# Mutating a minibinder against a Panacea domain protein

The target is the antitoxin SocA-like Panacea domain-containing protein from *Mycoplasmopsis pullorum*.

Target sequence: MMTLREVSYSFQDLSIKLYDTKITLKKLSYLTYFYVKSYVLDYDLWPFPVAMKMNVDDFVITKLKSFYGLDNARRFKIKDPIEMKRVYSIFEEYGLWTEEALLEEIRREPWYTKISHLKSTNGLYYHVSKFDIKNALESQSTPEEIVPLYFIDDDEYTY

Starting binder, 94 residues: SLVKELYNLDESEFRKLKDEVIASGDLEYIKEYAVVLLVKGLENIEGGDFDFDYDNVDYDDFLDEYFDFDEDDLDEDYTLEELFDILLNFAFNN

Folding the sequences together gives this model.
Amino acid sequence: MMTLREVSYSFQDLSIKLYDTKITLKKLSYLTYFYVKSYVLDYDLWPFPVAMKMNVDDFVITKLKSFYGLDNARRFKIKDPIEMKRVYSIFEEYGLWTEEALLEEIRREPWYTKISHLKSTNGLYYHVSKFDIKNALESQSTPEEIVPLYFIDDDEYTY
Amino acid sequence: SLVKELYNLDESEFRKLKDEVIASGDLEYIKEYAVVLLVKGLENIEGGDFDFDYDNVDYDDFLDEYFDFDEDDLDEDYTLEELFDILLNFAFNN
Repeated sequence: MMTLREVSYSFQDLSIKLYDTKITLKKLSYLTYFYVKSYVLDYDLWPFPVAMKMNVDDFVITKLKSFYGLDNARRFKIKDPIEMKRVYSIFEEYGLWTEEALLEEIRREPWYTKISHLKSTNGLYYHVSKFDIKNALESQSTPEEIVPLYFIDDDEYTY
Repeated sequence: SLVKELYNLDESEFRKLKDEVIASGDLEYIKEYAVVLLVKGLENIEGGDFDFDYDNVDYDDFLDEYFDFDEDDLDEDYTLEELFDILLNFAFNN
């Protein structure tokens, strides 16, 4: 059985073991979104109790802050080998992306059109539902290999 | 015990109870409501294999595994209503 804590610690552990790099709370939130999306698309279930919120400024996972900076990846190991492979798969695809690229990838979700017209003048958040994730299937595949080959399009960062 | 009665409720009954549980201010009732919902969500994942023993589990430790559940956090990080909405969605797959 997995928890939000175990998934987020597993991403951090991978980054440290493979690249000697500690990832930020923001990047953990974004990687965890892609984990939850993958799980929901496969099983039509939430993998654990989780709330994901977004406005035009940022994406946030409720309670992930409570776990960040508390170590003990060994205590909170994912026991299910299938789900550990899912973490590996998400990290292999996204783990070296910048925070900005990850957030932009989340902004490409079809459900983001629901909030792109909402100005966050009073700090309100849109709560991402399981239905939002499943409806993304019409354009579900991020074109694979986008990250390493296509950031130069931007010539870039000029926007 | 109350957890056995709660476990037998359907989604509509749980949602109707949410405001009563919050308004009770009874920390034991709040924890029992939360634990039963968490167990229901975990049963959806595990299927028929899941056999939760309410009598031998420390509810504080069990809830903390998923939420860092602490009464001090409820005052500062999010509301009890927000916690219960997360658990209701997990339990009933919404």

All structures and binding outcomes here are computer predictions, not measurements.

## Y66->M + F67->Y + N93->A

The Y66->M + F67->Y + N93->A variant was predicted to perform far worse than the starting binder, our first incumbent. The binder's Y66 and F67, in helix 4, had rested against the target's P49, while N93 hydrogen-bonded to the backbone of target D44. No reliable pose emerged, leaving the cause unclear.

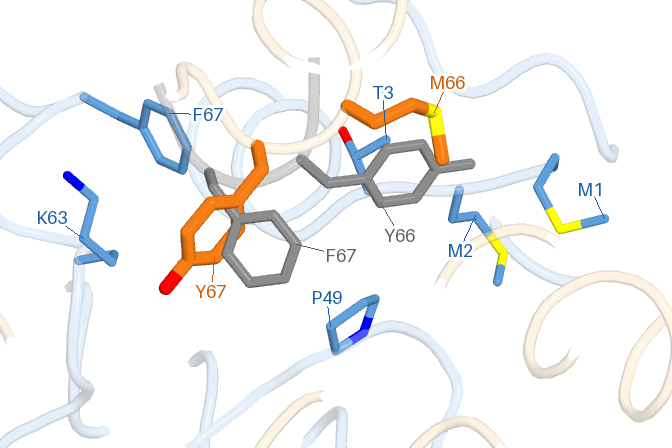
Y66->M and F67->Y near target T3, P49 and K63, with old side chains gray, new ones orange and target residues blue. The close-ups each come from a single predicted structure, whose polar contacts are dashed; the discussion ignores those that don't recur across predictions.

## I45->V + F67->N + F90->M

Once I45->V + F67->N + F90->M went in, the binder became much weaker in the prediction and had no dependable pose. The original side chains had covered the target's W46-to-P49 loop. Shrinking I45 and removing both rings plausibly left too little hydrophobic surface against it.

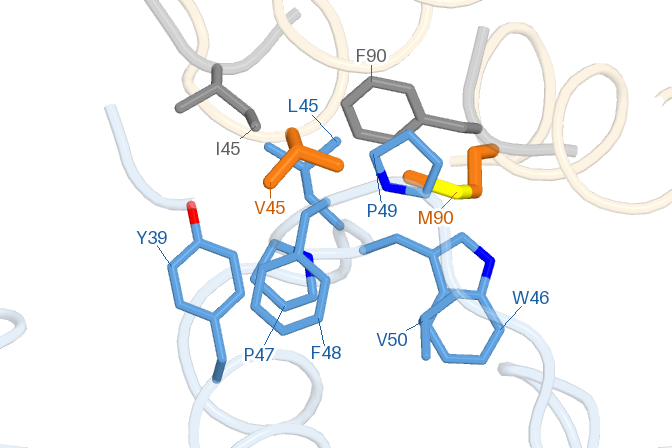
I45->V and F90->M beside target W46, P47, F48 and P49.

## F67->L + I86->V

F67->L + I86->V seemed to hurt predicted binding badly, and the complex could not be modelled with confidence. I86, in helix 5, had touched target P49, V50, A51 and T62. Both replacements were hydrophobic but smaller, suggesting that fit mattered as well as greasiness.

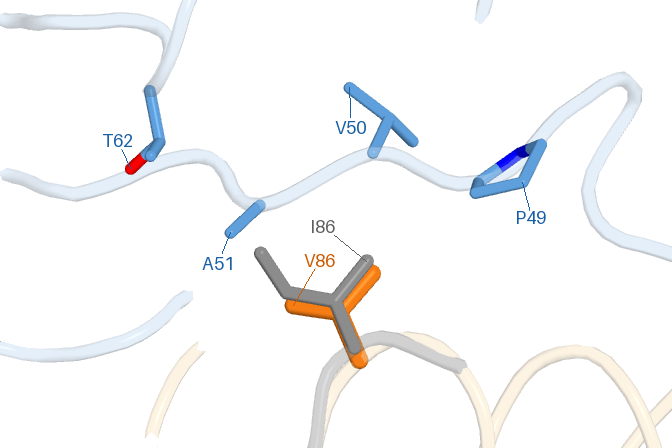
I86->V next to target P49, V50, A51 and T62.

## D64->N + F67->Y + F90->M

With D64->N + F67->Y + F90->M applied, binding was expected to fall sharply. Asparagine lacked the charge for D64's salt bridge to target R5, and methionine lacked the flat ring F90 had laid against target W46, F48 and P49. Without a trustworthy pose, neither explanation could be checked.

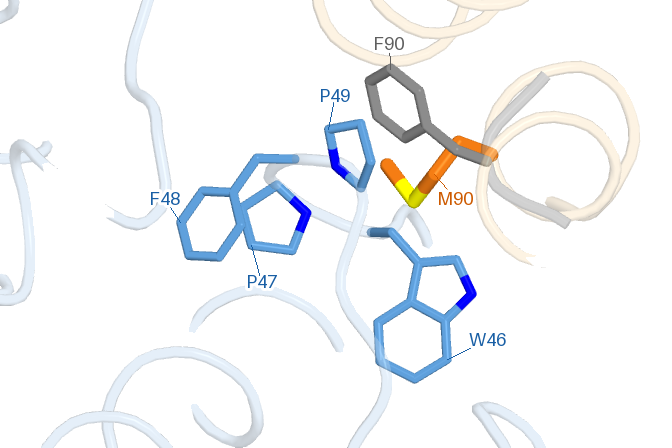
F90->M alongside the target's W46-to-P49 loop.

## E82->W + F90->P

The E82->W + F90->P variant performed far below the incumbent in the prediction, with no convincing pose. Tryptophan could not keep E82's salt bridge to target K53. Proline removed F90's ring and, lacking a backbone NH, may also have distorted helix 5.

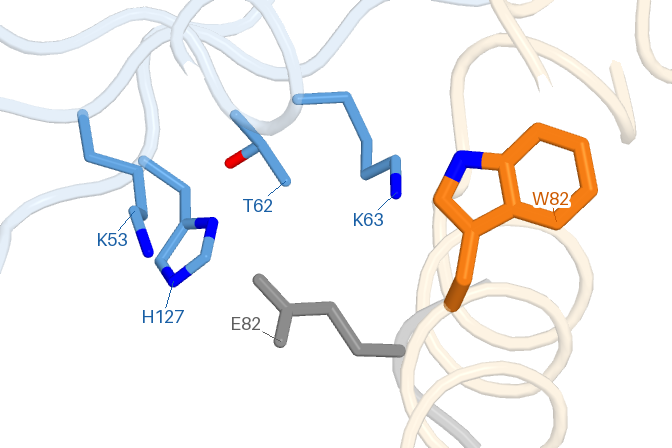
E82->W near target K53, T62, K63 and H127.

## I45->M + N93->L

Introducing I45->M + N93->L made for a weaker predicted binder. M45, in helix 3, kept the contact with target P47 and also reached M1. L93, however, only grazed target K130 and F131, giving up asparagine's hold on D44 and L45. Binder Y66 also left target T3. The lost hydrogen bond may have outweighed the extra packing.

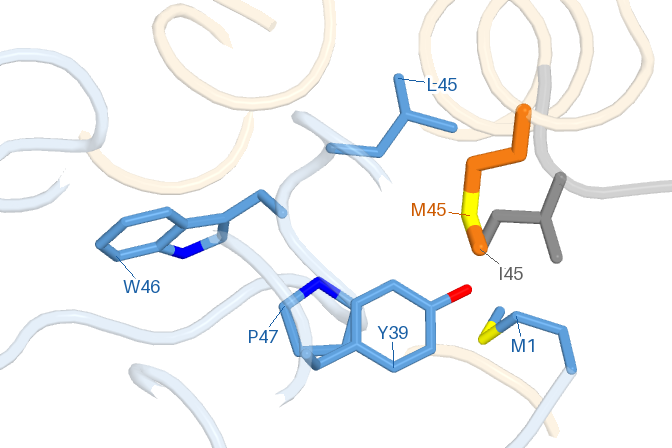
I45->M among target M1, Y39 and P47.

## A23->E + F67->Y

A23->E + F67->Y seemed to help predicted binding, and this variant became the incumbent. Position 23, in helix 2, had no lasting target contact either way. Y67 kept the packing on target P49 and the backbone hydrogen bond to K63, and now also leaned on K63. The binder lost its D64 backbone bond to target R5 and its Y66 contact with T3.

Tyrosine was the likelier contributor, though it was not tested alone. Its earlier poor showings probably reflected the accompanying mutations.

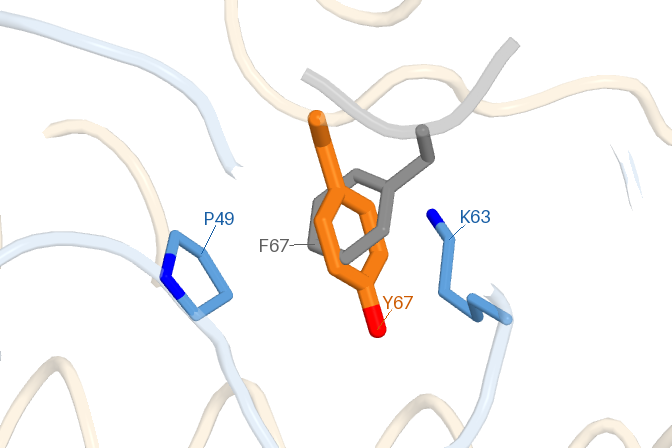
F67->Y beside target P49 and K63.

## E43->K + L88->I

With E43->K + L88->I applied, predicted binding held roughly steady, and neither mutation was kept. Neither position touched the target consistently, before or after, which may explain why even a charge reversal was tolerated. Elsewhere, binder Y66 regained target T3 while I86 slipped off T62.

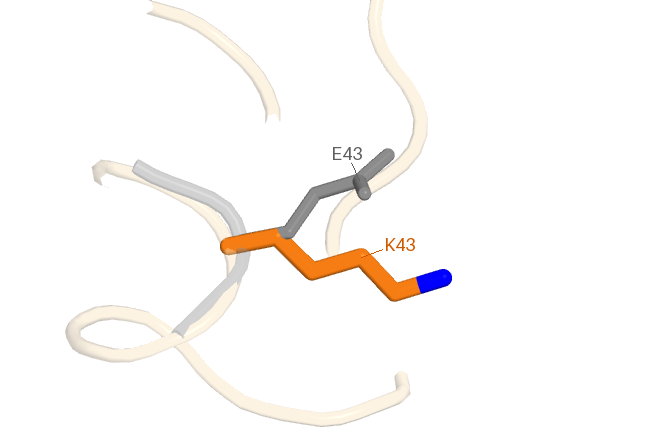
E43->K, with no target residue close enough to draw.

## Y78->F + E82->S

The Y78->F + E82->S variant was computed to be on par with the incumbent, which stayed. In the loop before helix 5, F78 kept tyrosine's contact with target K63 and added T62. S82 surrendered glutamate's salt bridge to target K53 and its hydrogen bond and packing with T62. Apparently those were dispensable, or F78 compensated.

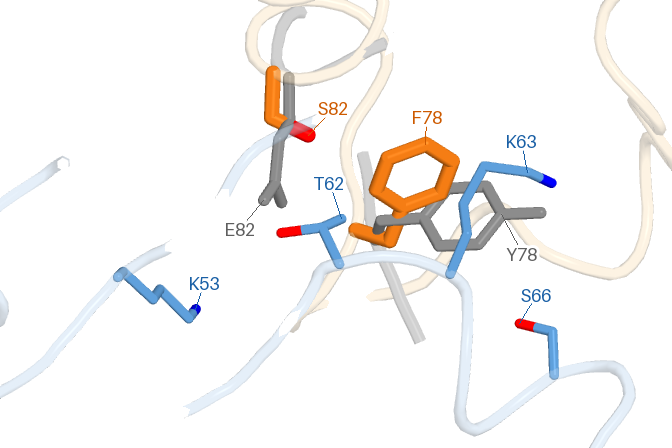
Y78->F and E82->S near target K53, T62 and K63.

## E46->R + E81->D + L83->V

Once E46->R + E81->D + L83->V was introduced, the binder became tighter in the prediction, and all three mutations were carried forward. Position 46, in helix 3, merely brushed target M1 with either side chain, and the helix 5 positions made no regular target contact. Binder Y78 took over from I86 in touching target T62. These small shifts did not explain the gain.

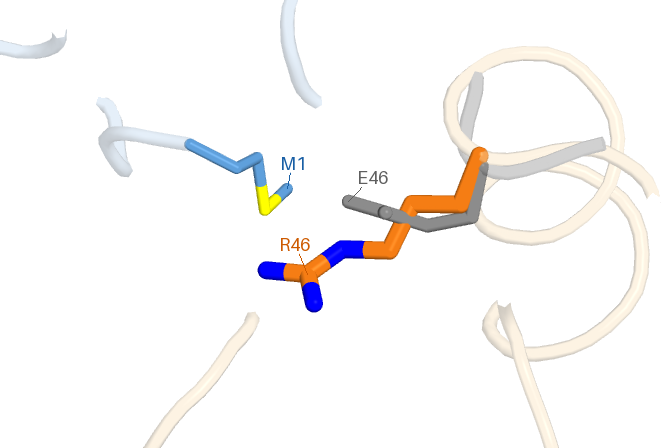
E46->R next to target M1.

## V39->A + R46->E + D77->F

V39->A + R46->E + D77->F appeared to hurt predicted binding. The restored E46 packed against target M1 and hydrogen-bonded to its backbone, and binder N93 gained a backbone bond to target K130. But F77 traded aspartate's salt bridge with target K65 for packing on K65 and S66, and binder Y78 lost target T62. Position 39 stayed off the interface. The new contacts may not have repaid the lost charge pair.

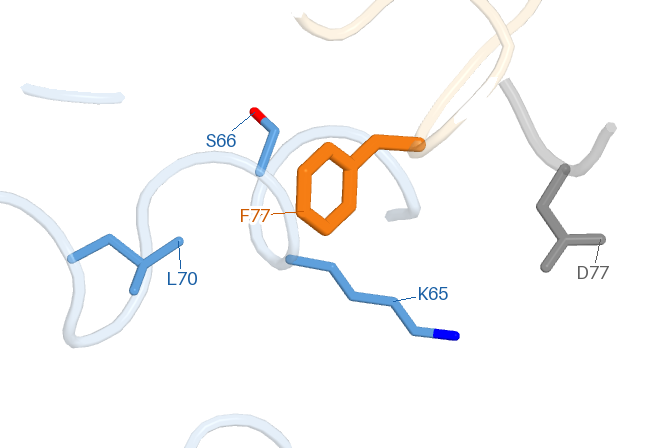
D77->F by target K65, S66 and L70.

## I45->W + D64->W + D68->Y

With I45->W + D64->W + D68->Y applied, expected binding dropped steeply and no credible pose remained. In the incumbent, I45 sat against target M1 and P47, while D64 had no stable contact. The salt bridge to target R5 now came from D68, in the loop after helix 4. Three large aromatics may have crowded the interface while erasing that pairing.

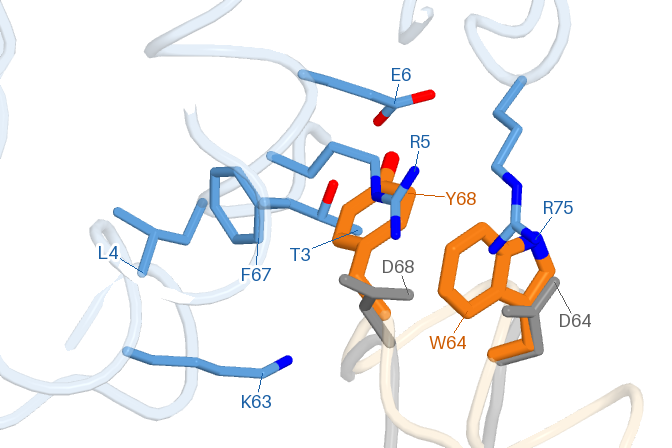
D68->Y and D64->W near target R5, K63 and R75.

## E65->Q + D68->W

Against the target, the E65->Q + D68->W variant was predicted to do far worse than the incumbent. Position 65 still only skimmed target T3. W68 kept the backbone bond to target K63 and packed on P49 and K63, but abandoned R5. At the binder's tail, N93 lost target D44, L45 and K130, while N94 engaged W46. The new packing seemed a poor substitute for those anchors.

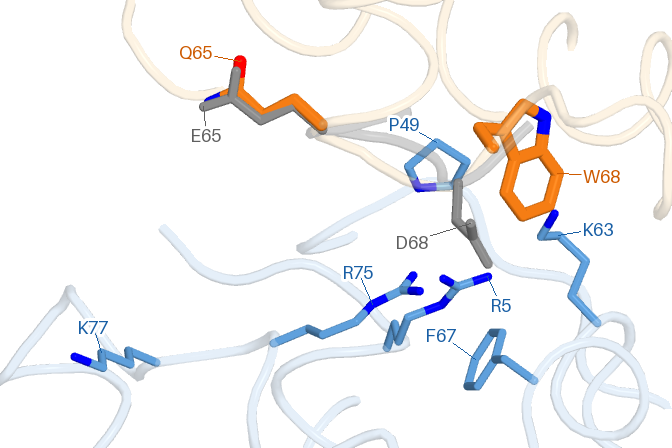
D68->W and E65->Q near target R5, P49 and K63.

## D64->K + E65->V

Introducing D64->K + E65->V produced a much weaker binder in the model. K64 placed a positive charge near target R74, while V65, like the glutamate, hardly met target T3. Binder N93 again lost its contacts. Making this acidic stretch of helix 4 more positive probably suited the nearby basic target residues poorly.

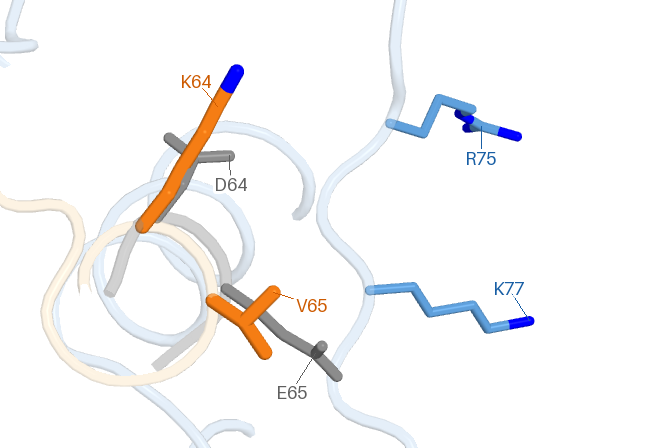
E65->V and D64->K with target R75 and K77.

## E65->Q + D68->T + N93->H

E65->Q + D68->T + N93->H looked harmful to predicted binding. T68 kept the backbone bond to target K63 but lost R5, which paired with binder D64 instead. Q65 gained packing and a backbone bond with target T3, and binder R46 settled against M1. H93 lost target D44 and L45 and scarcely reached K130. D64's salt bridge may have softened the loss.

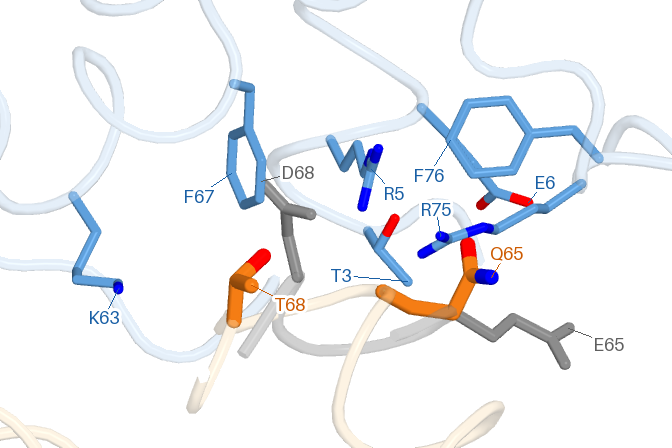
D68->T and E65->Q near target T3, R5 and K63.

## L42->E + Y67->Q + N93->Q

With L42->E + Y67->Q + N93->Q applied, computed binding was greatly reduced. E42 still touched target M1, but put a charge against its hydrophobic side chain. Q67 left target P49 and K63 for R5, and binder E82 lost target K53. Q93 swapped its hydrogen bond to target D44 for bonds to W46 and K130. Losing the ring over P49 was a plausible cause.

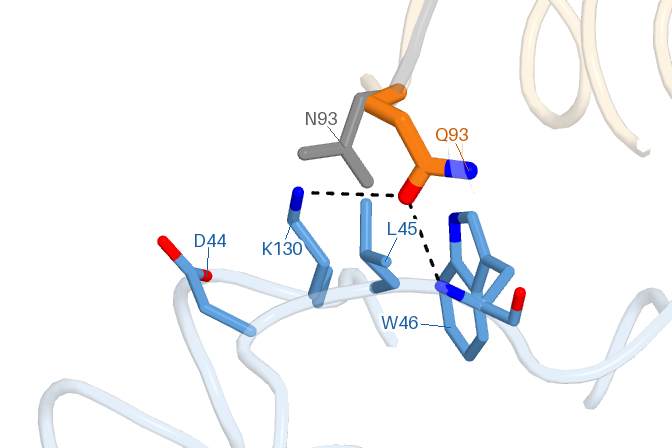
N93->Q among target D44, L45, W46 and K130.

## E82->Y + N93->E

The E82->Y + N93->E variant fell far short of the incumbent in predicted binding. Y82 exchanged the salt bridge to target K53 for packing on A51 and H127 and a hydrogen bond to H127. E93 bonded to target W46 and K130 but left D44 and L45. Since a variant with serine at 82 had been tolerated, suspicion fell on tyrosine's bulk or on glutamate, whose side chain cannot donate a hydrogen bond as asparagine's does.

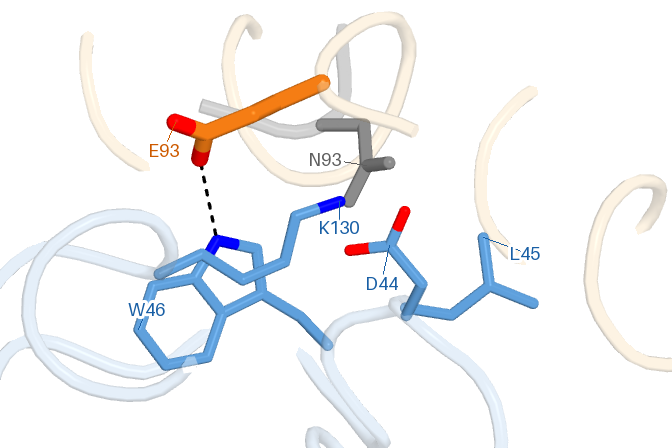
N93->E beside target D44, L45, W46 and K130.

## R46->M + E82->V + F90->E

Once R46->M + E82->V + F90->E went in, the predicted binder was far weaker and could not be placed reliably. R46 had only a glancing contact with target M1, and valine could not pair with target K53. The likeliest problem was F90->E, which put a charge where a ring had met the target's hydrophobic W46, F48 and P49.

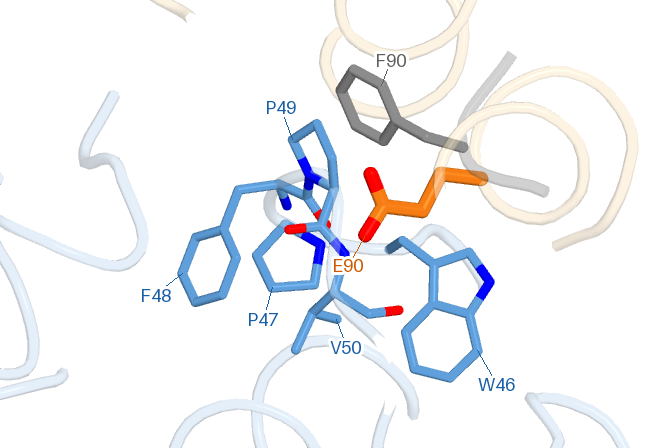
F90->E against target W46, F48 and P49.

## What this target wants

The best design carried A23->E + E46->R + F67->Y + E81->D + L83->V. It had a confidently modelled interface and was predicted to bind better than the start.

Final binder: SLVKELYNLDESEFRKLKDEVIESGDLEYIKEYAVVLLVKGLENIRGGDFDFDYDNVDYDDFLDEYYDFDEDDLDEDYTLDEVFDILLNFAFNN

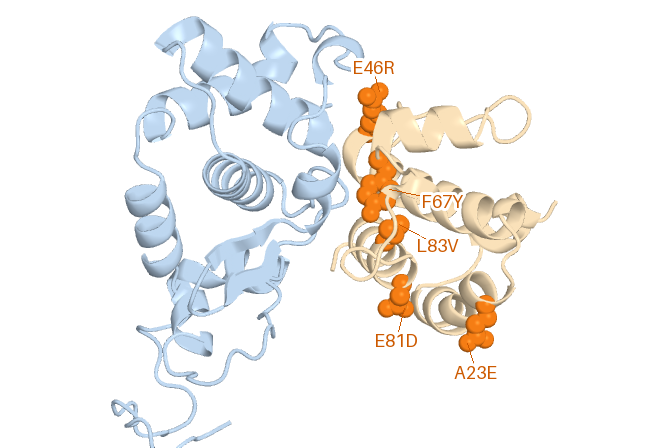
The final complex, with the target pale blue, the binder pale orange and the side chains changed from the start as orange spheres.

The predictions favor hydrophobic cover for the target's W46-to-A51 loop, especially P49, supplied by binder L38, I45, Y67, I86, L87 and F90. They prefer aromatic rings at 67 and 90, with tyrosine at 67 also meeting target K63. Binder L42, I45 and Y66 cover target M1, and either tyrosine or phenylalanine at 78 appears to suit target T62 and K63.

Around that core, they favor acidic D68 and D77 opposite target R5 and K65, and asparagine at 93 for the backbone of target D44. Binder E82's bridge to target K53 appears more negotiable.

They disfavor shrinking or charging the hydrophobic core, putting bulky aromatics in place of the acidic residues, adding positive charge at binder position 64 and replacing N93. Because mutations always came in groups, these single-position preferences remain inferences.